The site on this Helicobacter mobilization protein posed a mixed chemical problem: hydrophobic and aromatic side chains lay among lysines and polar groups, many of them on loops. A binder had to cover the greasy patches while satisfying their polar neighbours. Every structure and binding outcome described here was computed, not measured.

Target sequence: MGNKSSLNFKPTKLNIQPYHNDRSIKPYYVLKSGGLGVECNRSGQEALALRDSIVSKATQDYKKHVGQSFQAKSYLWSAVVNIKPDTTMQDLERLATHFNTKYGFQCYQIAIHRDEGHIDDEGKEQINQHAHLEFVTLDSVTGKTDTKDAR

Starting binder sequence: GQEEMDRALDGLDAGALDIARRILEGFRNPSDEAFRRLKRDFRRLKAAFEEVEAEIDDYPEHQNDFELMKDYMNSLAYNIDRLEREMRRQ

Predicted structure:
Amino acid sequence: MGNKSSLNFKPTKLNIQPYHNDRSIKPYYVLKSGGLGVECNRSGQEALALRDSIVSKATQDYKKHVGQSFQAKSYLWSAVVNIKPDTTMQDLERLATHFNTKYGFQCYQIAIHRDEGHIDDEGKEQINQHAHLEFVTLDSVTGKTDTKDAR
Amino acid sequence: GQEEMDRALDGLDAGALDIARRILEGFRNPSDEAFRRLKRDFRRLKAAFEEVEAEIDDYPEHQNDFELMKDYMNSLAYNIDRLEREMRRQ
């Protein structure tokens, strides 16, 4: 799979990202040819619905566990990872499961993008192969923001 | 202040999502009237985006979200053009 230096986490609250990820709203910068294609395990609409369900349950669990309304910031995170041509969705699902088991992160969308890059001076497509994993970082059991040594 | 910038970015996000869903509906069920309203509403959203752009340098903690929103605005414009081309082929 990718190594730690190839994985980049950033917080995000933007609702349009999952539609970019599944290419239903095609980014302006994708290759006209479509490159080597894309693969997405959940449509943008399905991803947002799952995300909202996860957040709703986590905030309810937090209130029940602590007795107060949830106040955490920055619990929606987007990961970008460089991938190899032979990286599969199953590989990325295993990676998402690893983050869930170790840190309680809950992945609601995985997208493989092989449709980005540039045309070099010789006219060849140079594909920039990446994957996106979208996470809720609230603990699936308690609803707490993940503070367990994850960062 | 910070709360006003947060609300502005939330508004842009909500507006962008609305435009995106209407683009998708336009590909499924083309309508000249819906497309004219879509273009008008996108111009309004773009004007709101430009107001945020004029002030965003004062809000460093919002820079990442702003840059993502800028990419999304460009992508929405691109997809509105795609929808228009599809409609003209009929």
């Amino acid at each position: 799979m990718g190594n730690k230096s190839s994985l980049n986490f950033k917080p995000t609250k933007l609702n349009i990202q999952p539609y970019h990820n599944d290419r239903s709203i095609k980014p302006y910068y994708v290759l006209k040819s479509g490159g080597l294609g894309v693969e997405c395990n959940r449509s943008g609409q399905e991803a947002l619905a799952l995300r909202d369900s996860i957040v709703s349950k986590a905030t309810q669990d937090y209130k029940k566990h602590v007795g107060q309304s949830f106040q955490a910031k920055s619990y929606l995170w987007s990961a970008v990872v460089n991938i190899k041509p032979d990286t599969t969705m199953q590989d990325l699902e295993r990676l998402a499961t690893h983050f869930n088991t170790k840190y309680g992160f809950q992945c609601y969308q995985i997208a493989i993008h092989r449709d980005e890059g540039h045309i070099d001076d010789e006219g060849k497509e140079q594909i920039n192969q990446h994957a996106h994993l979208e996470f809720v970082t609230l603990d699936s059991v308690t609803g707490k923001t993940d503070t367990k040594d994850a960062r | 202040g910070q709360e006003e910038m947060d609300r502005a970015l939330d508004g842009l996000d909500a507006g962008a999502l609305d435009i995106a869903r209407r683009i998708l509906e336009g590909f499924r069920n083309p309508s000249d009237e819906a497309f004219r309203r879509l273009k008008r509403d996108f111009r309004r959203l773009k004007a709101a985006f430009e107001e945020v752009e004029a002030e965003i340098d004062d809000y460093p903690e919002h820079q990442n979200d702003f840059e993502l929103m800028k990419d999304y605005m460009n992508s929405l414009a691109y997809n509105i053009d795609r929808l228009e081309r599809e409609m003209r082929r009929q």

The 90-residue minibinder met the target with helices 1 and 3. Each substitution was made in the incumbent, the best design so far, and carried forward only if predicted binding improved.

## Trial 1: p.Asn79Thr

Binder Asn79, in helix 3, lay against target Ile25 and Lys26 and hydrogen-bonded to the Lys26 backbone. Introduced into the binder, p.Asn79Thr left predicted affinity about the same. Threonine kept the Ile25 contact and the hydrogen bond, which probably made it an adequate replacement.

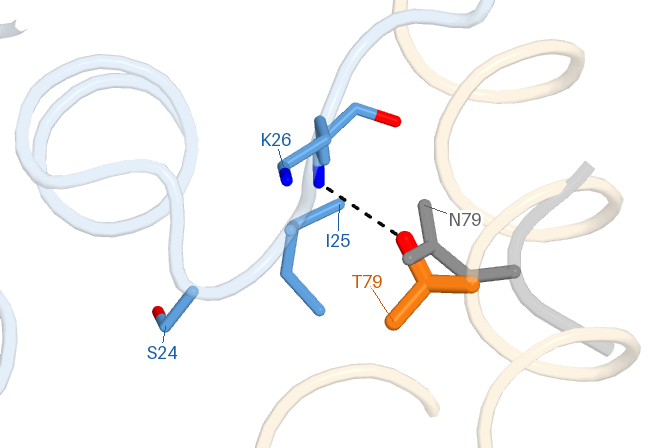
Substitution p.Asn79Thr beside target Ser24, Ile25 and Lys26, with the old side chain gray, the new one orange and target residues blue. In every panel, a dashed line is a polar contact in that particular model; some don't hold up in repeat predictions, and the text doesn't count them.

## Trial 2: p.Arg22Gln

Binder Arg22, in helix 1, had no lasting target contact. Carrying p.Arg22Gln, the binder was predicted to bind better and became the incumbent. Glutamine made no steady contact either, so the contacts did not explain the gain.

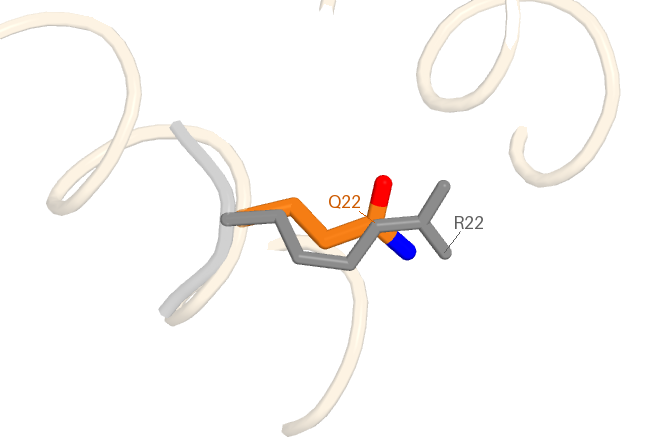
Substitution p.Arg22Gln, with no target residue near enough to draw.

## Trial 3: p.Asp65Thr

Binder Asp65, in helix 3, grazed target Lys13 and Leu14. With p.Asp65Thr, modelled binding persisted essentially unchanged. Threonine settled against Leu14, apparently too modest a contact to matter.

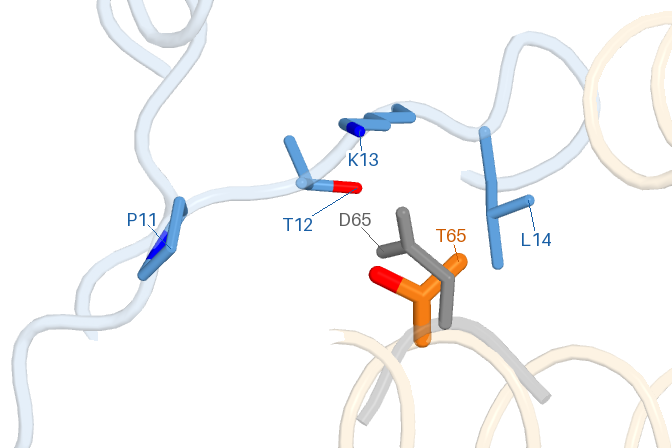
Substitution p.Asp65Thr with target Pro11, Thr12, Lys13 and Leu14.

## Trial 4: p.Asp10Glu

In the incumbent, Asp10 of helix 1 only brushed target Lys13. Introducing p.Asp10Glu conserved the computed affinity. Glutamate kept the charge but held no steady contact, suggesting that this slight touch contributed little.

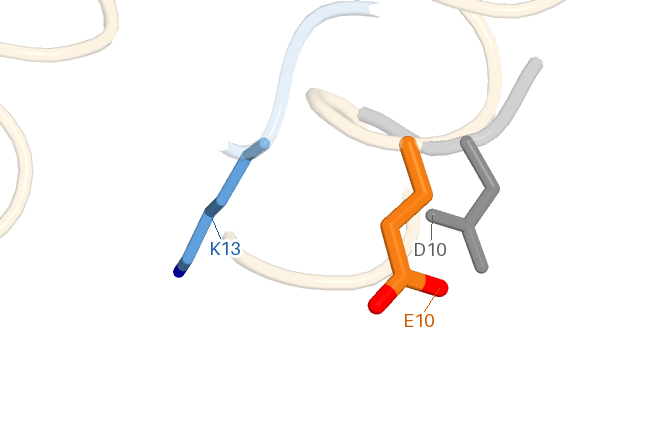
Substitution p.Asp10Glu near target Lys13.

## Trial 5: p.Asn79Met

Binder Asn79 still touched target Ile25 and Lys26 and bonded to the latter's backbone. Carrying p.Asn79Met, the binder was predicted to bind worse than the incumbent. Methionine touched both residues but lost the hydrogen bond, and binder Ala20 and Leu76 left target Ile16. Since threonine had preserved both that bond and predicted affinity, a short polar side chain probably suited this backbone best.

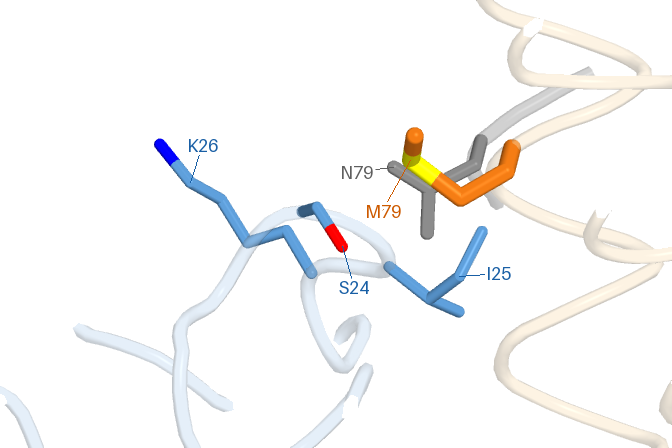
Substitution p.Asn79Met beside target Ser24, Ile25 and Lys26.

## Trial 6: p.Asp71Gly

Binder Asp71, in helix 3, scarcely reached target Tyr28. For p.Asp71Gly, predicted binding stayed level with the incumbent. Glycine remained just as marginal to Tyr28, so the carboxylate seemed dispensable.

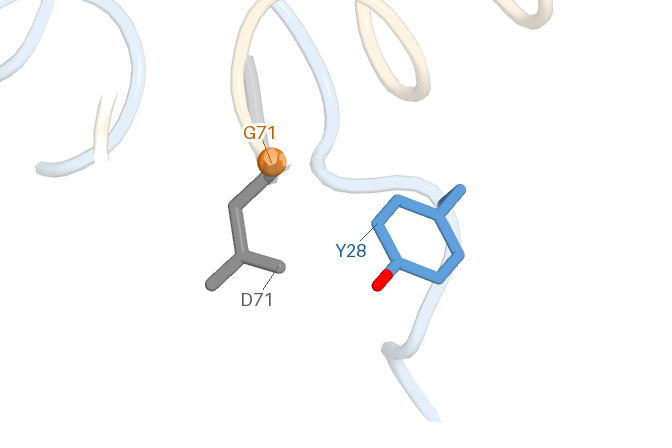
Substitution p.Asp71Gly near target Tyr28.

## Trial 7: p.Ala16Ser

Binder Ala16, in helix 1, made glancing contact with target Ile16. Introduced into the binder, p.Ala16Ser severely compromised predicted affinity. Serine had no steady target contact, and the contacts did not account for so large a loss. A hydroxyl in a hydrophobic setting, or serine's weaker preference for helices, may have contributed.

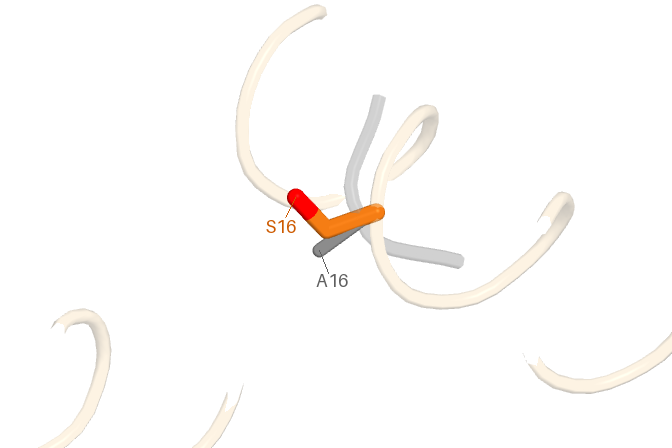
Substitution p.Ala16Ser, with the old binder overlaid on the new pose and no target residue close enough to draw.

## Trial 8: p.Leu68His

Binder Leu68, in helix 3, rested on target Leu14. Carrying p.Leu68His, the binder was expected to bind like the incumbent. Histidine gave up that contact, and binder Ser75 lost its bond to the target Tyr28 backbone. New packing of binder Arg21 against target Tyr19 may have compensated.

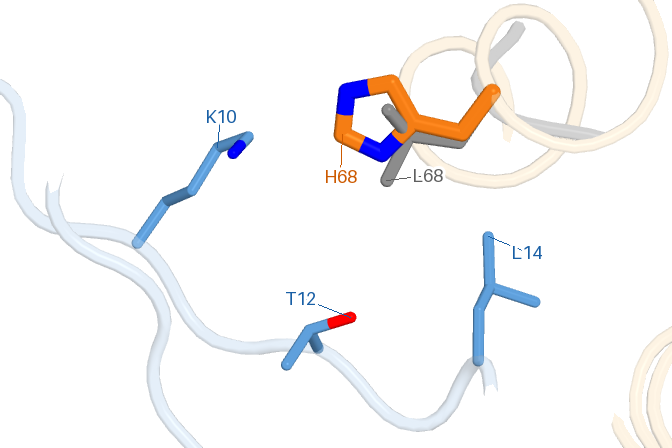
Substitution p.Leu68His with target Lys10, Thr12 and Leu14.

## Trial 9: p.Tyr72Leu

Binder Tyr72, in helix 3, contacted target Leu14, Ile16, Gln17 and His20 and hydrogen-bonded to Gln17. With p.Tyr72Leu, computed binding deteriorated. Leucine reached only Leu14 and Ile16, and binder Leu68 and Leu76 lost their respective contacts with those residues. The smaller, nonaromatic side chain probably filled this patch less well.

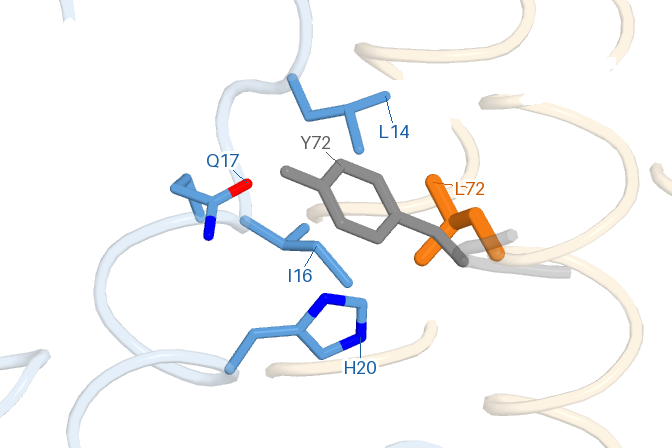
Substitution p.Tyr72Leu among target Leu14, Ile16, Gln17 and His20.

## Trial 10: p.Tyr72Phe

Binder Tyr72 still covered that patch and bonded to target Gln17. Introducing p.Tyr72Phe improved predicted affinity, and the substitution was carried forward. Phenylalanine lacked the bond but met target Ile16, Tyr19, His20 and Ile25. Binder Asp13 gained a hydrogen bond to the target Ile16 backbone, and binder Asp65 one to target Thr12. Taken with the leucine result, this suggested that the ring mattered and seated better without its hydroxyl.

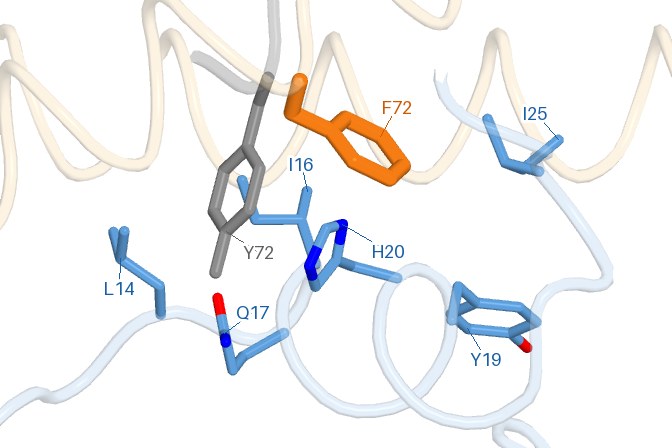
Substitution p.Tyr72Phe among target Leu14, Ile16, Gln17, Tyr19, His20 and Ile25.

## Trial 11: p.Asp65Trp

Binder Asp65 now lay against target Thr12 and Leu14, hydrogen-bonding to Thr12. Carrying p.Asp65Trp, the binder was predicted to bind far worse than the incumbent. Tryptophan touched target Lys13 and Leu14 but lost Thr12, and the salt bridges from binder Asp6 and Asp10 to Lys13 disappeared. As threonine had been tolerated earlier, the bulky indole probably crowded this loop.

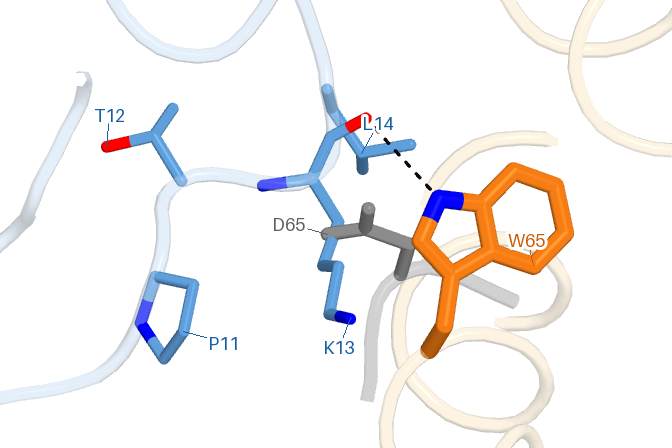
Substitution p.Asp65Trp with target Pro11, Thr12, Lys13 and Leu14.

## Trial 12: p.Asp13Tyr

Binder Asp13, in helix 1, contacted target Leu14 and Asn15, hydrogen-bonding to the Asn15 side chain and the backbones of Asn15 and Ile16. For p.Asp13Tyr, modelled binding declined. Tyrosine touched Leu14 and Ile16 and bonded to target Arg51, but of the earlier bonds kept only that to the Asn15 backbone. A compact carboxylate likely matched the loop's hydrogen-bond donors better.

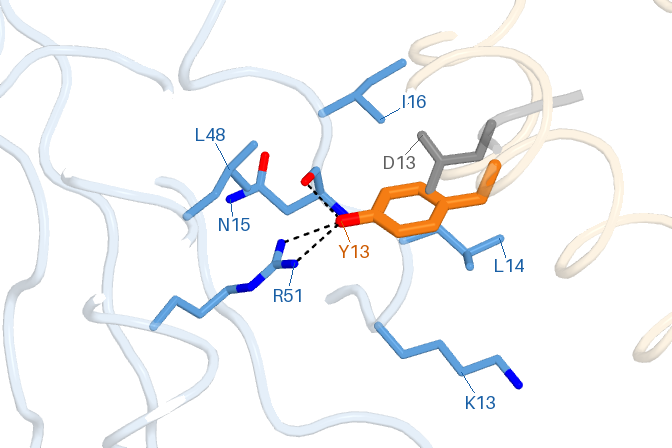
Substitution p.Asp13Tyr with target Leu14, Asn15, Ile16 and Arg51.

## Trial 13: p.Ala20Arg

Binder Ala20, in helix 1, sat against target Ile25. Introduced into the binder, p.Ala20Arg gave a higher predicted affinity and a new incumbent. Arginine kept Ile25, reached target Tyr19 and hydrogen-bonded to target Ser24, while binder Leu17 and Leu68 gained contact with target Ile16. Its long stem and polar tip plausibly suited this mixed surface, outweighing the loss of binder Leu24's contacts with Tyr19 and Ser24 and of binder Asp13's bond to the target Asn15 side chain.

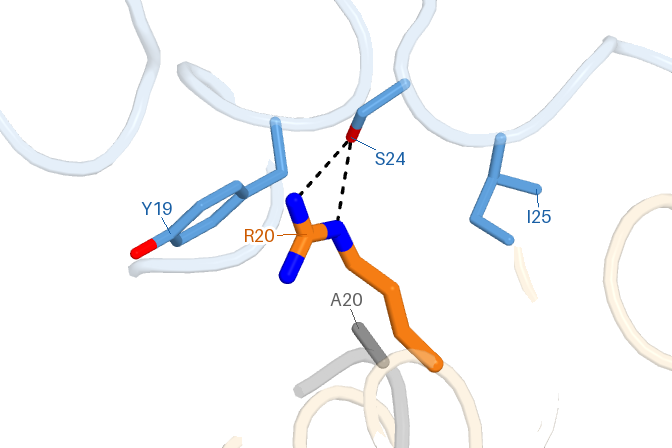
Substitution p.Ala20Arg beside target Tyr19, Ser24 and Ile25.

## Trial 14: p.Arg82Ile

Binder Arg82, in helix 3, just skimmed target Lys26. Carrying p.Arg82Ile, the binder was expected to bind much like the incumbent. Isoleucine made no lasting contact, and any charge repulsion it relieved was probably minor.

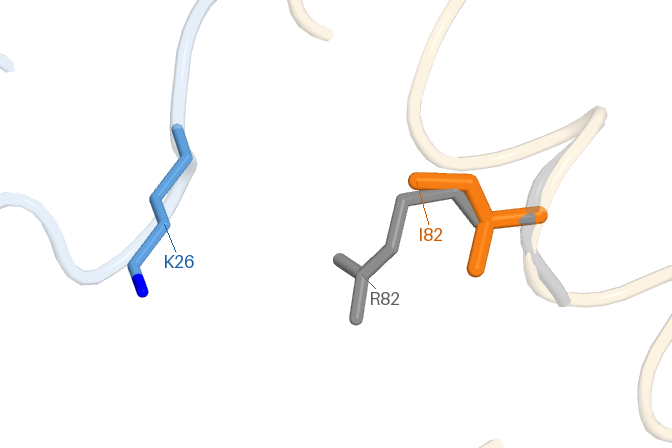
Substitution p.Arg82Ile near target Lys26.

## Trial 15: p.Asp13Ile

Binder Asp13 still touched target Leu14 and Asn15 and bonded to the Asn15 and Ile16 backbones. With p.Asp13Ile, predicted binding deteriorated sharply. The pose shifted, leaving isoleucine against target Ile16 and Tyr19 with neither bond. As with tyrosine, new packing apparently could not replace the polar anchor.

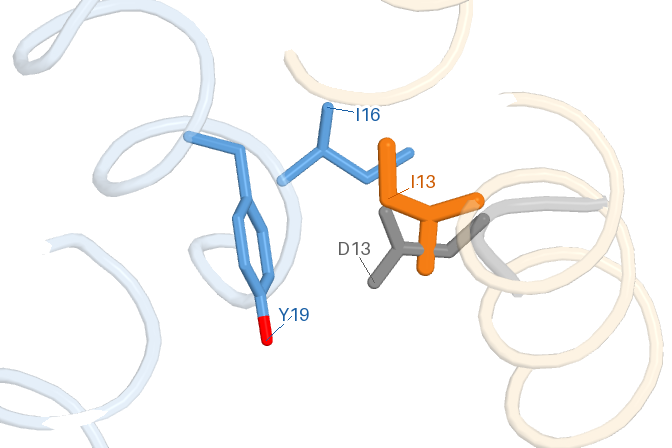
Substitution p.Asp13Ile with target Ile16 and Tyr19, the old binder overlaid on the new pose.

## Trial 16: p.Leu24Phe

Binder Leu24, in helix 1, leaned on target Ile25. Introducing p.Leu24Phe left computed affinity roughly conserved. Phenylalanine made no steady contact, perhaps harmlessly because binder Arg20 and Ile23 also covered Ile25.

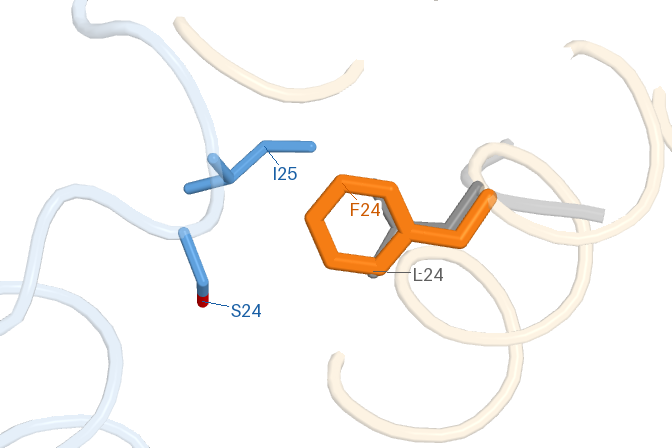
Substitution p.Leu24Phe near target Ser24 and Ile25.

## Trial 17: p.Glu61Asp

Binder Glu61, in helix 3, had no consistent target partner. Carrying p.Glu61Asp, the binder was predicted to bind like the incumbent. Aspartate found no partner either, so shortening this side chain probably mattered little.

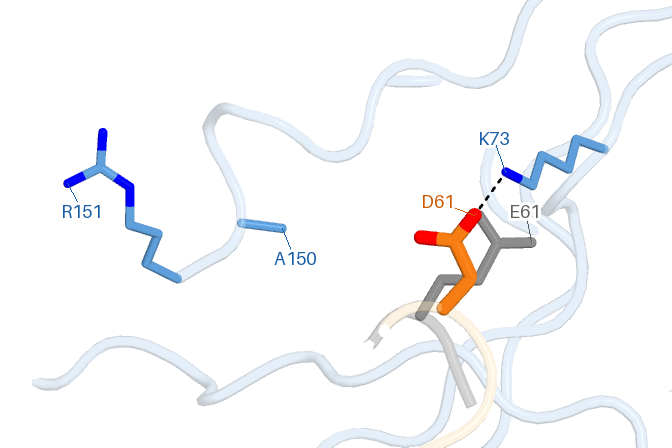
Substitution p.Glu61Asp with target Lys73, Ala150 and Arg151.

## The design and the site

The best design overall emerged from trial 13 and carried p.Ala20Arg/p.Arg22Gln/p.Tyr72Phe. It was predicted to bind far better than the starting binder, through a confidently modelled interface.

Final binder sequence: GQEEMDRALDGLDAGALDIRRQILEGFRNPSDEAFRRLKRDFRRLKAAFEEVEAEIDDYPEHQNDFELMKDFMNSLAYNIDRLEREMRRQ

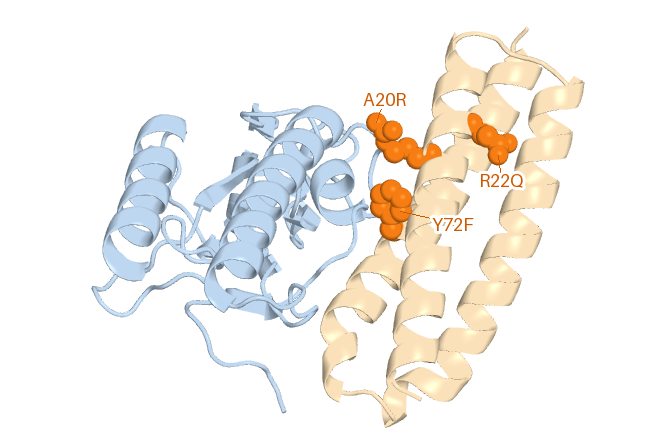
The final complex, with the target pale blue, the binder pale orange and the side chains of p.Ala20Arg/p.Arg22Gln/p.Tyr72Phe as orange spheres.

The predictions favored a hydrophobic centre flanked by hydrogen bonds to the target's loops. Binder position 72 did best with phenylalanine against target Ile16 and His20, with binder Leu17, Leu68 and Met69 also surrounding Ile16. Binder position 13 called for aspartate at the target's Asn15 and Ile16 backbones, and position 79 for asparagine or threonine at its Lys26 backbone. Arginine at binder position 20 combined packing with a bond to target Ser24, while glutamine at 22 was favored for no evident reason.

Binder positions 10, 24, 61, 68, 71 and 82 each tolerated the one substitution tried. The predictions argued against serine at 16, tryptophan's bulk at 65, leucine in place of the ring at 72, and trading hydrogen bonds for hydrophobic contact at 13 or 79.